A tryptophan sits on a strand of our target, the HicB family toxin-antitoxin protein from Nocardia, with two loop arginines nearby. From there the binding site runs across neighboring strands to a helix bearing a glutamate and a small hydrophobic patch. Facing it is a 69-residue minibinder, which makes contact through its second and third helices.

The target sequence: MSKPIAYEVHANRVGRWWEITIPDVYGDDPCGQARHLTDVGYEARTIIAAKLDVPLSQVETTLIVDDFGDAHDVQPRTERIAVLRAEVDRLSNELKAEQVALVKELRRENVPDVDVATLLGVARQRIGQLAE

The starting binder: DLEDRLREFFAVSREVAKRNKRIKFYRSSLAIHLDAAAKTSDEAERRRIESSMREYLDFAAEILAEEAQ

Predicted complex (target, then binder):
Amino acid sequence: MSKPIAYEVHANRVGRWWEITIPDVYGDDPCGQARHLTDVGYEARTIIAAKLDVPLSQVETTLIVDDFGDAHDVQPRTERIAVLRAEVDRLSNELKAEQVALVKELRRENVPDVDVATLLGVARQRIGQLAE
Amino acid sequence: DLEDRLREFFAVSREVAKRNKRIKFYRSSLAIHLDAAAKTSDEAERRRIESSMREYLDFAAEILAEEAQ
Repeated sequence: MSKPIAYEVHANRVGRWWEITIPDVYGDDPCGQARHLTDVGYEARTIIAAKLDVPLSQVETTLIVDDFGDAHDVQPRTERIAVLRAEVDRLSNELKAEQVALVKELRRENVPDVDVATLLGVARQRIGQLAE
Repeated sequence: DLEDRLREFFAVSREVAKRNKRIKFYRSSLAIHLDAAAKTSDEAERRRIESSMREYLDFAAEILAEEAQ
């Protein structure tokens, strides 16, 4: 199953606004603006849908933030931050899974929760939470 | 009221757009949004588009006032 192709939507900072450029639909000239990045997608989808004469729900966009002023490599730096965030989330989930499994094994061996907590390096009250 | 503001803006801004790229941008963007508003059948979408147009008109008015100085 292939992924749908989303339109690239470039946001460039001009004064207190984000100028919107949609090369594949409106060429290289700015075609809209939004006050906040969270609004750029909606503004872009609206004018793409009108140009192509399709429902708004059929238009998908991928936000690309252009460098501006002294800010450089903005897009790749935000992409790297997102990758790091995902890895932190993955490791956090893995840690919890390991803790849950060990708590259950040690309880089956009748290890008191106070000693389980010492082995895991957590507060004793966390043992009950992990066993749920 | 929005229709009247748009008609007035396009009339007043025609010559200014020749020398002011921000006004030229607002003329183009408002025309795009007006077309979008005419094509949408969803009233909530239309209201959001019209809200954007009012915001554009407000900022364009600031620039036109500066040009008049």

Every structure and binding outcome here comes from prediction, and none has been measured. Each mutant is built on the best binder so far, the working design, and compared with it.

We begin with tryptophan in place of Arg22, on the binder's second helix, and predicted affinity decreases. The arginine forms a salt bridge with target Glu19 and a hydrogen bond with target Gln33. Tryptophan cannot supply that charge, which may be why the model finds no reliable placement for this mutant.

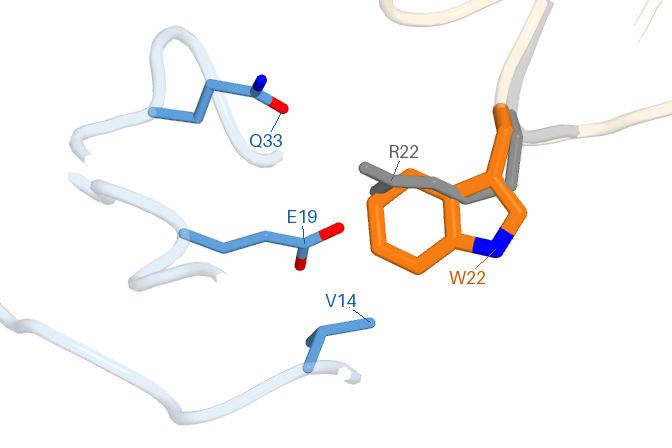
Tryptophan in place of Arg22, laid onto the earlier pose near target Val14, Glu19 and Gln33, with the old side chain gray, the new one orange and target residues blue. Each close-up shows one of several predicted models, with close polar atoms joined by dashes; some don't hold up in repeat predictions, and the text doesn't count them.

Arginine in place of Lys39, further along that helix, is predicted to be neutral. Both side chains rest against target Ala50. The lysine's hydrogen bond to that residue's backbone disappears, while binder His33 and Tyr56 gain contacts with target Glu43, perhaps an even trade. We keep the lysine.

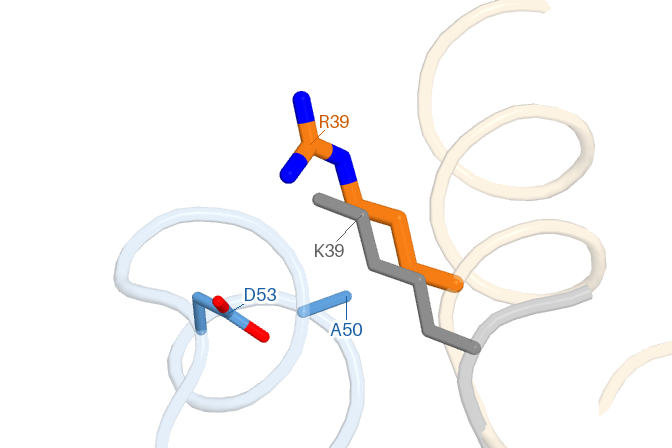
Arginine in place of Lys39, with target Ala50 and Asp53.

With leucine in place of Ile49, on the third helix, predicted affinity increases greatly. Isoleucine packs against target Thr46, whereas leucine only grazes it. Binder His33 now meets Thr46, binder Ile32 shifts from target Tyr26 to Ala50, and binder Lys39 loses its hydrogen bond. Leucine generally suits a helix better and may let the binder settle differently, but the contacts don't explain so large a gain. This becomes the working design.

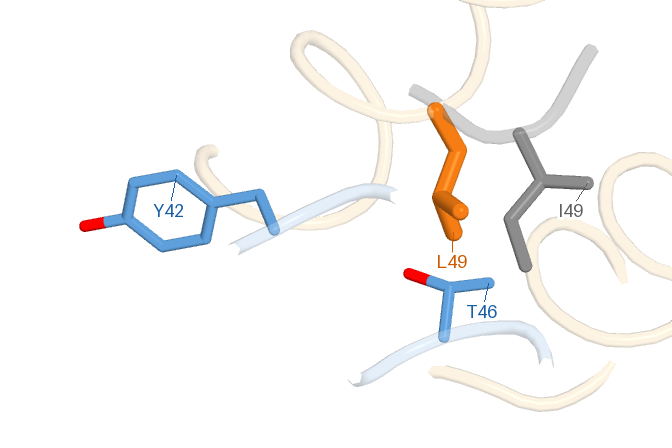
Leucine in place of Ile49, with target Tyr42 and Thr46.

Now take arginine in place of Ser29, aspartate in place of Glu55 and glutamine in place of Phe59. The combination is computed to be unfavorable. Position 29 still bonds to the backbone of target Cys31, and position 55 still pairs with target Arg35. Glutamine trades the ring's packing against target Ala34 and Arg35 for contacts with the target's tryptophan, Trp17. Elsewhere, binder Arg22 loses its salt bridge and binder Phe25 some of its packing, plausible costs that we cannot pin on one mutation.

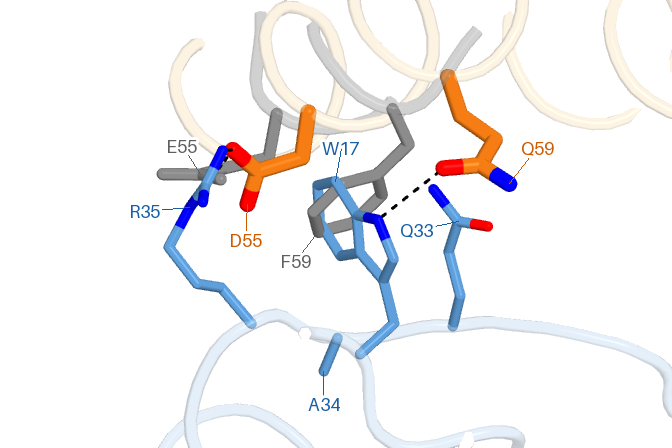
Glutamine in place of Phe59 and aspartate in place of Glu55, with target Trp17, Gln33, Ala34 and Arg35.

Lysine in place of Arg22, glutamate in place of Arg48 and leucine in place of Tyr56 are together predicted to be strongly deleterious. The original residues engage target Glu19, Tyr42 and the Gln33 backbone, respectively. Leucine cannot make the tyrosine's hydrogen bond, but without a trustworthy structure the blame stays unassigned.

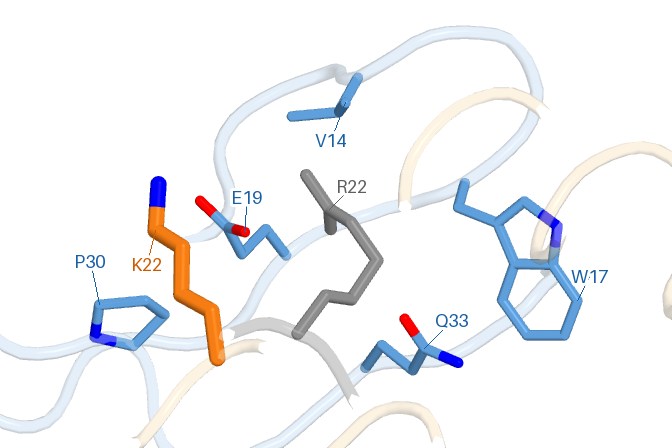
Lysine in place of Arg22, with target Trp17, Glu19 and Gln33.

A mutant with histidine in place of Tyr26, leucine in place of Ile32 and aspartate in place of Glu55 is more likely to bind, by the model. Histidine gives up a hydrogen bond to target Gln33, leucine keeps the packing against target Ile47 and Ala50, and aspartate lies against target Arg35 while preserving the salt bridge. Binder Lys21 also gains a salt bridge with target Asp29, and binder Arg22 and Tyr56 add packing. We carry all three mutations forward.

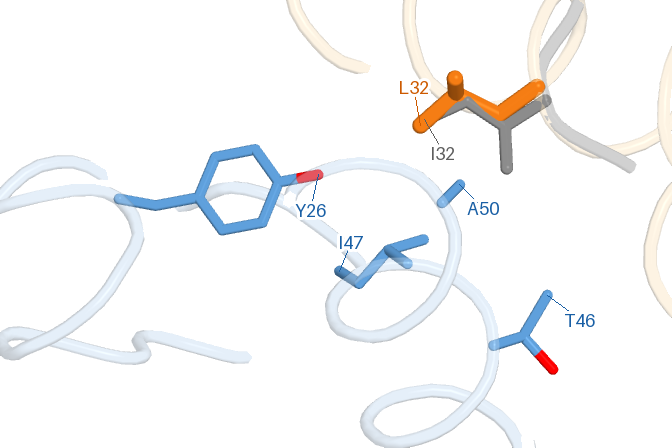
Leucine in place of Ile32, with target Tyr26, Thr46, Ile47 and Ala50.

Put tyrosine back in place of His26, and predicted affinity decreases. The hydrogen bond to target Gln33 returns, but the contacts just gained by binder Lys21, Arg22 and Tyr56 vanish. So histidine contributes in its own right, perhaps because its smaller ring lets those residues approach the target.

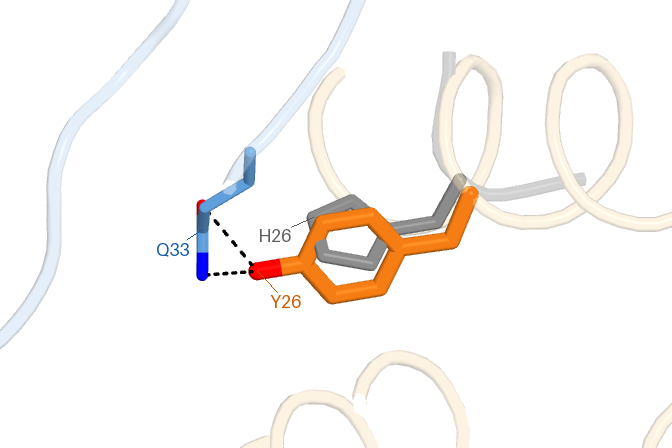
Tyrosine in place of His26, with target Gln33.

Tyrosine in place of Asp55 is computed to be highly unfavorable. A compact, charged partner for target Arg35 becomes a bulky neutral ring, and no convincing complex emerges. Both lost charge and crowding could contribute.

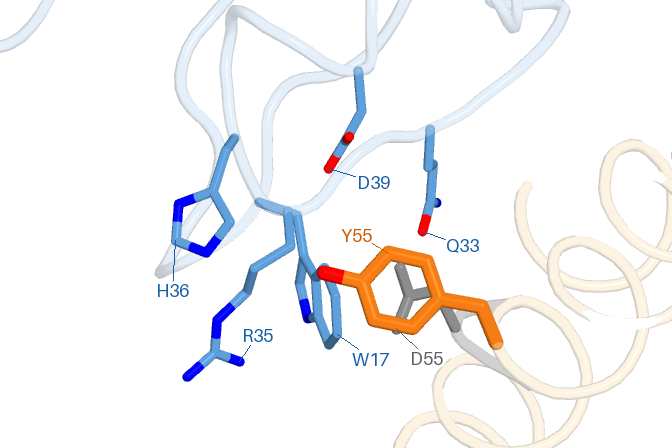
Tyrosine in place of Asp55, with target Trp17, Gln33 and Arg35.

With leucine in place of Arg22, tyrosine in place of His26 and tyrosine in place of Phe59, predicted affinity decreases sharply. The model cannot settle on an arrangement. Leucine removes the charge facing target Glu19, and a hydroxyl is added to the ring that lay against target Trp17 and Gln33. Only the mutation at position 26 has been shown to cost something alone.

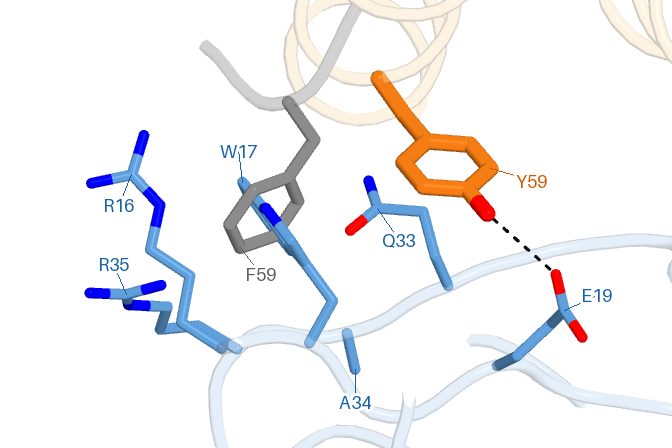
Tyrosine in place of Phe59, with target Trp17, Glu19 and Gln33.

Tyrosine in place of Leu49, paired with lysine in place of Glu62, makes the design far less likely to bind, by the model. Leucine only brushes target Thr46, while the glutamate pairs with target Arg16 and leans on Trp17. Lysine could repel that arginine, though the new contacts are uncertain and the tyrosine's bulk may also matter.

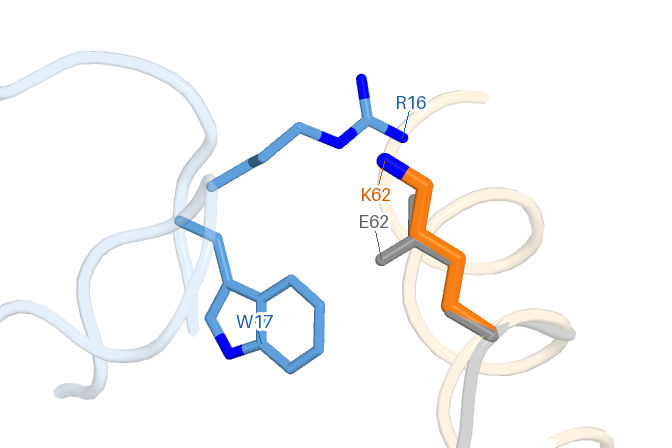
Lysine in place of Glu62, laid onto the earlier pose beside target Arg16 and Trp17.

Next come tyrosine in place of Leu32 and valine in place of Tyr56, predicted to be severely deleterious. The leucine covers target Ile47 and Ala50, and binder Tyr56 hydrogen-bonds to target Glu43 and the Gln33 backbone. Lacking a dependable structure, we can only suspect crowding at one site and lost bonds at the other.

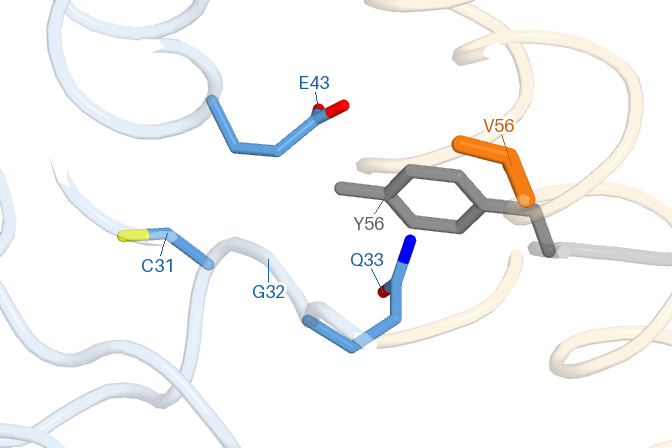
Valine in place of Tyr56, with target Gly32, Gln33 and Glu43.

Consider lysine in place of Arg48, phenylalanine in place of Tyr56 and tyrosine in place of Phe59. Predicted affinity decreases steeply, and the binder's placement is unresolved. These substitutions are conservative, yet phenylalanine lacks the hydroxyl that bonds to target Gln33 and Glu43. Disturbed packing at target Tyr42 or Trp17 could contribute too.

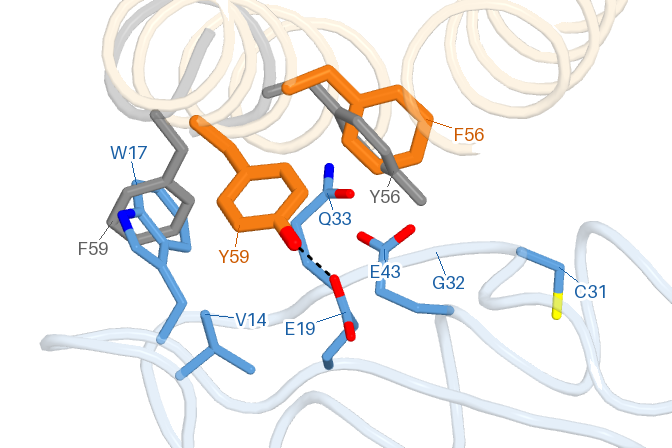
Tyrosine in place of Phe59 and phenylalanine in place of Tyr56, with target Trp17, Gln33 and Glu43.

Valine in place of Arg48 with tyrosine in place of Asp58 is computed to be very unfavorable, leaving no clear binding geometry. Valine may be too short to reach target Tyr42 as arginine does, and tyrosine cannot keep the aspartate's salt bridge with target Arg35.

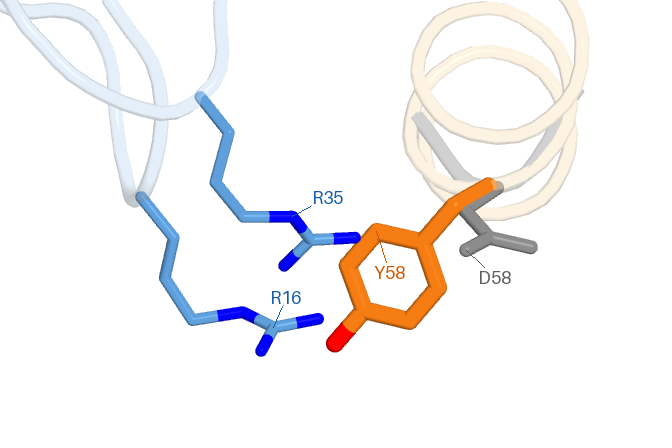
Tyrosine in place of Asp58, laid onto the earlier pose beside target Arg16 and Arg35.

Arginine in place of Glu62 is predicted to be strongly deleterious, with no credible complex. The salt bridge to target Arg16 would become a meeting of two positive charges. Here the mutation stands alone, so we have better grounds to infer that this position needs an acid.

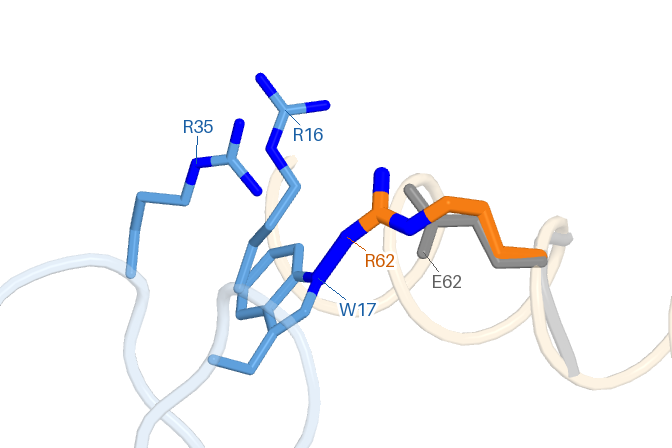
Arginine in place of Glu62, with target Arg16, Trp17 and Arg35.

With glutamate in place of Asp55, predicted affinity decreases greatly, and the model no longer places the binder with any certainty. The charge facing target Arg35 is unchanged, and glutamate made that salt bridge in earlier designs. Its extra methylene apparently fits poorly in the present background, although the contacts don't show why.

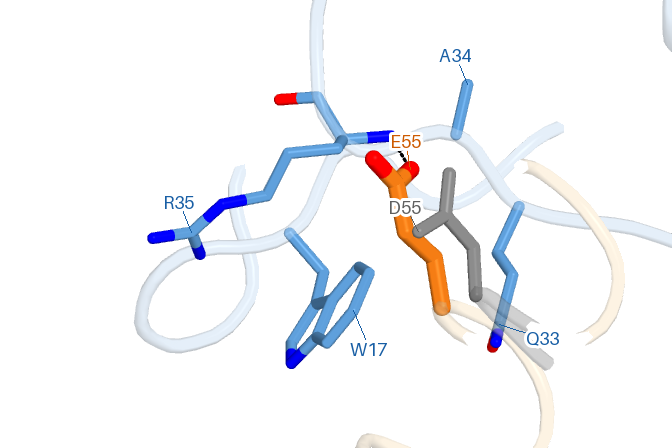
Glutamate in place of Asp55, with target Trp17, Gln33, Ala34 and Arg35.

A mutant carrying glutamate in place of Leu32 and arginine in place of Glu45 is much less likely to bind, by the model. Its interface is undefined. A charge against hydrophobic target Ile47 and Ala50 seems the likelier problem, since binder Glu45 hardly reaches target Tyr42, but the two are not tested separately.

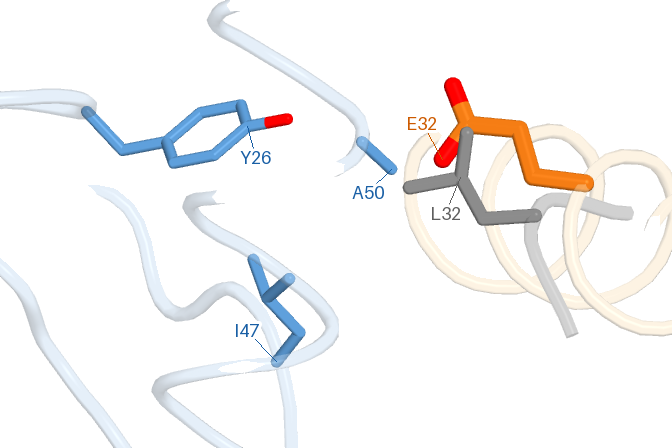
Glutamate in place of Leu32, with target Tyr26, Ile47 and Ala50.

Alanine in place of Ser29 with isoleucine in place of Leu32 is predicted to be beneficial. Serine's hydrogen bond to the backbone of target Cys31 gives way to light contact with target Cys31 and Ile47, while isoleucine covers the same patch as leucine. Alanine's preference for helices may help, though neither mutation can claim the credit alone. Both enter the working design.

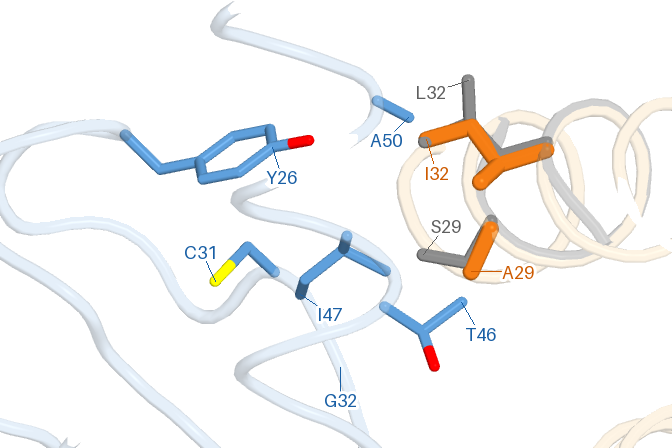
Isoleucine in place of Leu32 and alanine in place of Ser29, with target Cys31, Ile47 and Ala50.

Methionine in place of Arg22, isoleucine in place of Arg48 and alanine in place of Ser52 are computed to be highly unfavorable together. No reliable structure results. The new side chains cannot keep the salt bridge to target Glu19 or the hydrogen bond to target Glu43, and packing against target Tyr42 may suffer as well.

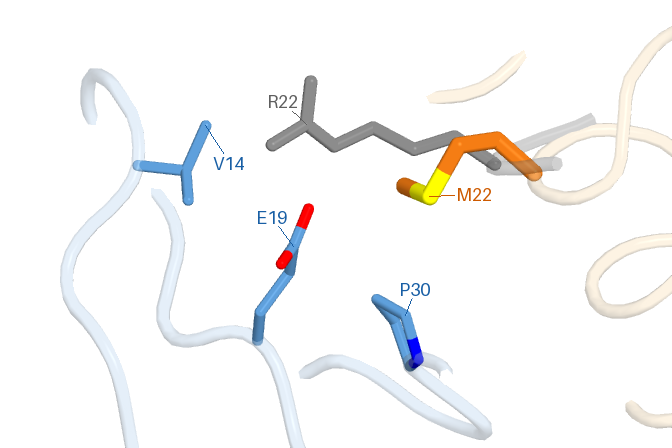
Methionine in place of Arg22, with target Val14, Glu19 and Pro30.

With glycine in place of His33 and histidine in place of Ser52, predicted affinity decreases sharply, and the bound arrangement is left in doubt. Both original residues hydrogen-bond to target Glu43, and His33 also contacts target Thr46. Glycine removes one partner and may loosen the helix, while histidine may be too large for the serine's space.

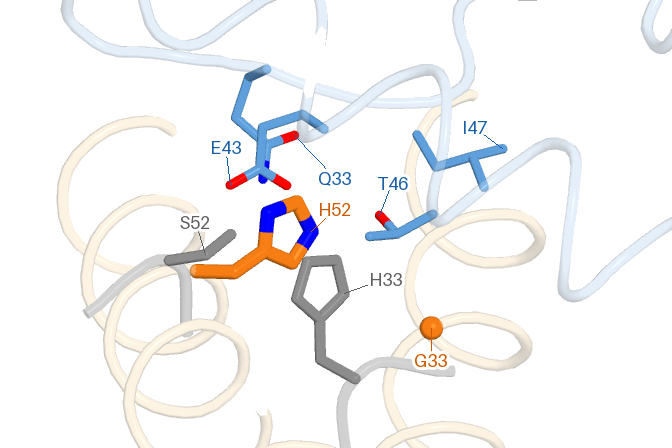
Histidine in place of Ser52 and glycine in place of His33, with target Glu43, Thr46 and Ile47.

The best design of the series therefore differs from the start by His26, Ala29, Leu49 and Asp55, with position 32 back at isoleucine. Its predicted affinity is far higher than the starting binder's, and its interface is modelled with confidence.

Its sequence: DLEDRLREFFAVSREVAKRNKRIKFHRSALAIHLDAAAKTSDEAERRRLESSMRDYLDFAAEILAEEAQ

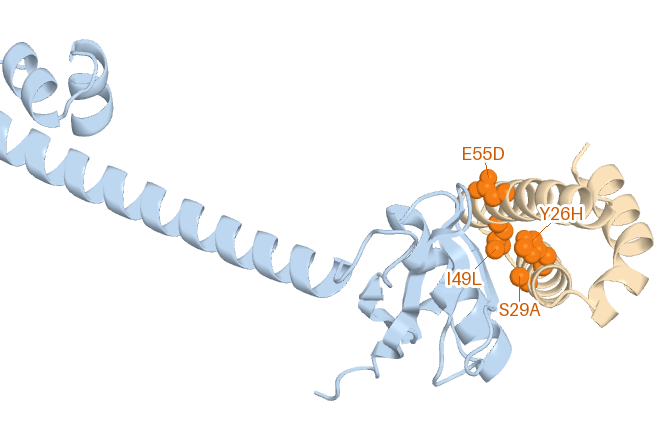
The final complex, with the target pale blue, the binder pale orange and the side chains that differ from the start as orange spheres.

So what does this target want? Around target Trp17, the predictions favor acids on the binder's third helix: Asp55 and Asp58 for target Arg35, and Glu62 for target Arg16. On the second helix they favor positive charge, with Lys21 and Arg22 meeting target Asp29 and Glu19. Binder Phe25 and Phe59 lay aromatic rings over the strands, binder Ile32 gives target Ile47 and Ala50 an aliphatic partner, and the long side chain of binder Arg48 rests against target Tyr42. Binder His33, Ser52 and Tyr56 all offer hydrogen bonds to target Glu43. Many of these roles are inferred from modelled contacts and combined mutations.

Single mutations give the firmest guidance, and there the predictions favor arginine at binder position 22, histidine over tyrosine at 26, leucine over isoleucine at 49, aspartate at 55 and glutamate at 62. They argue against removing or reversing the paired charges and against lengthening the acid at 55 in this background. More tentatively, they disfavor a charge or a large ring at 32, and taking away the hydrogen-bond partners of target Glu43.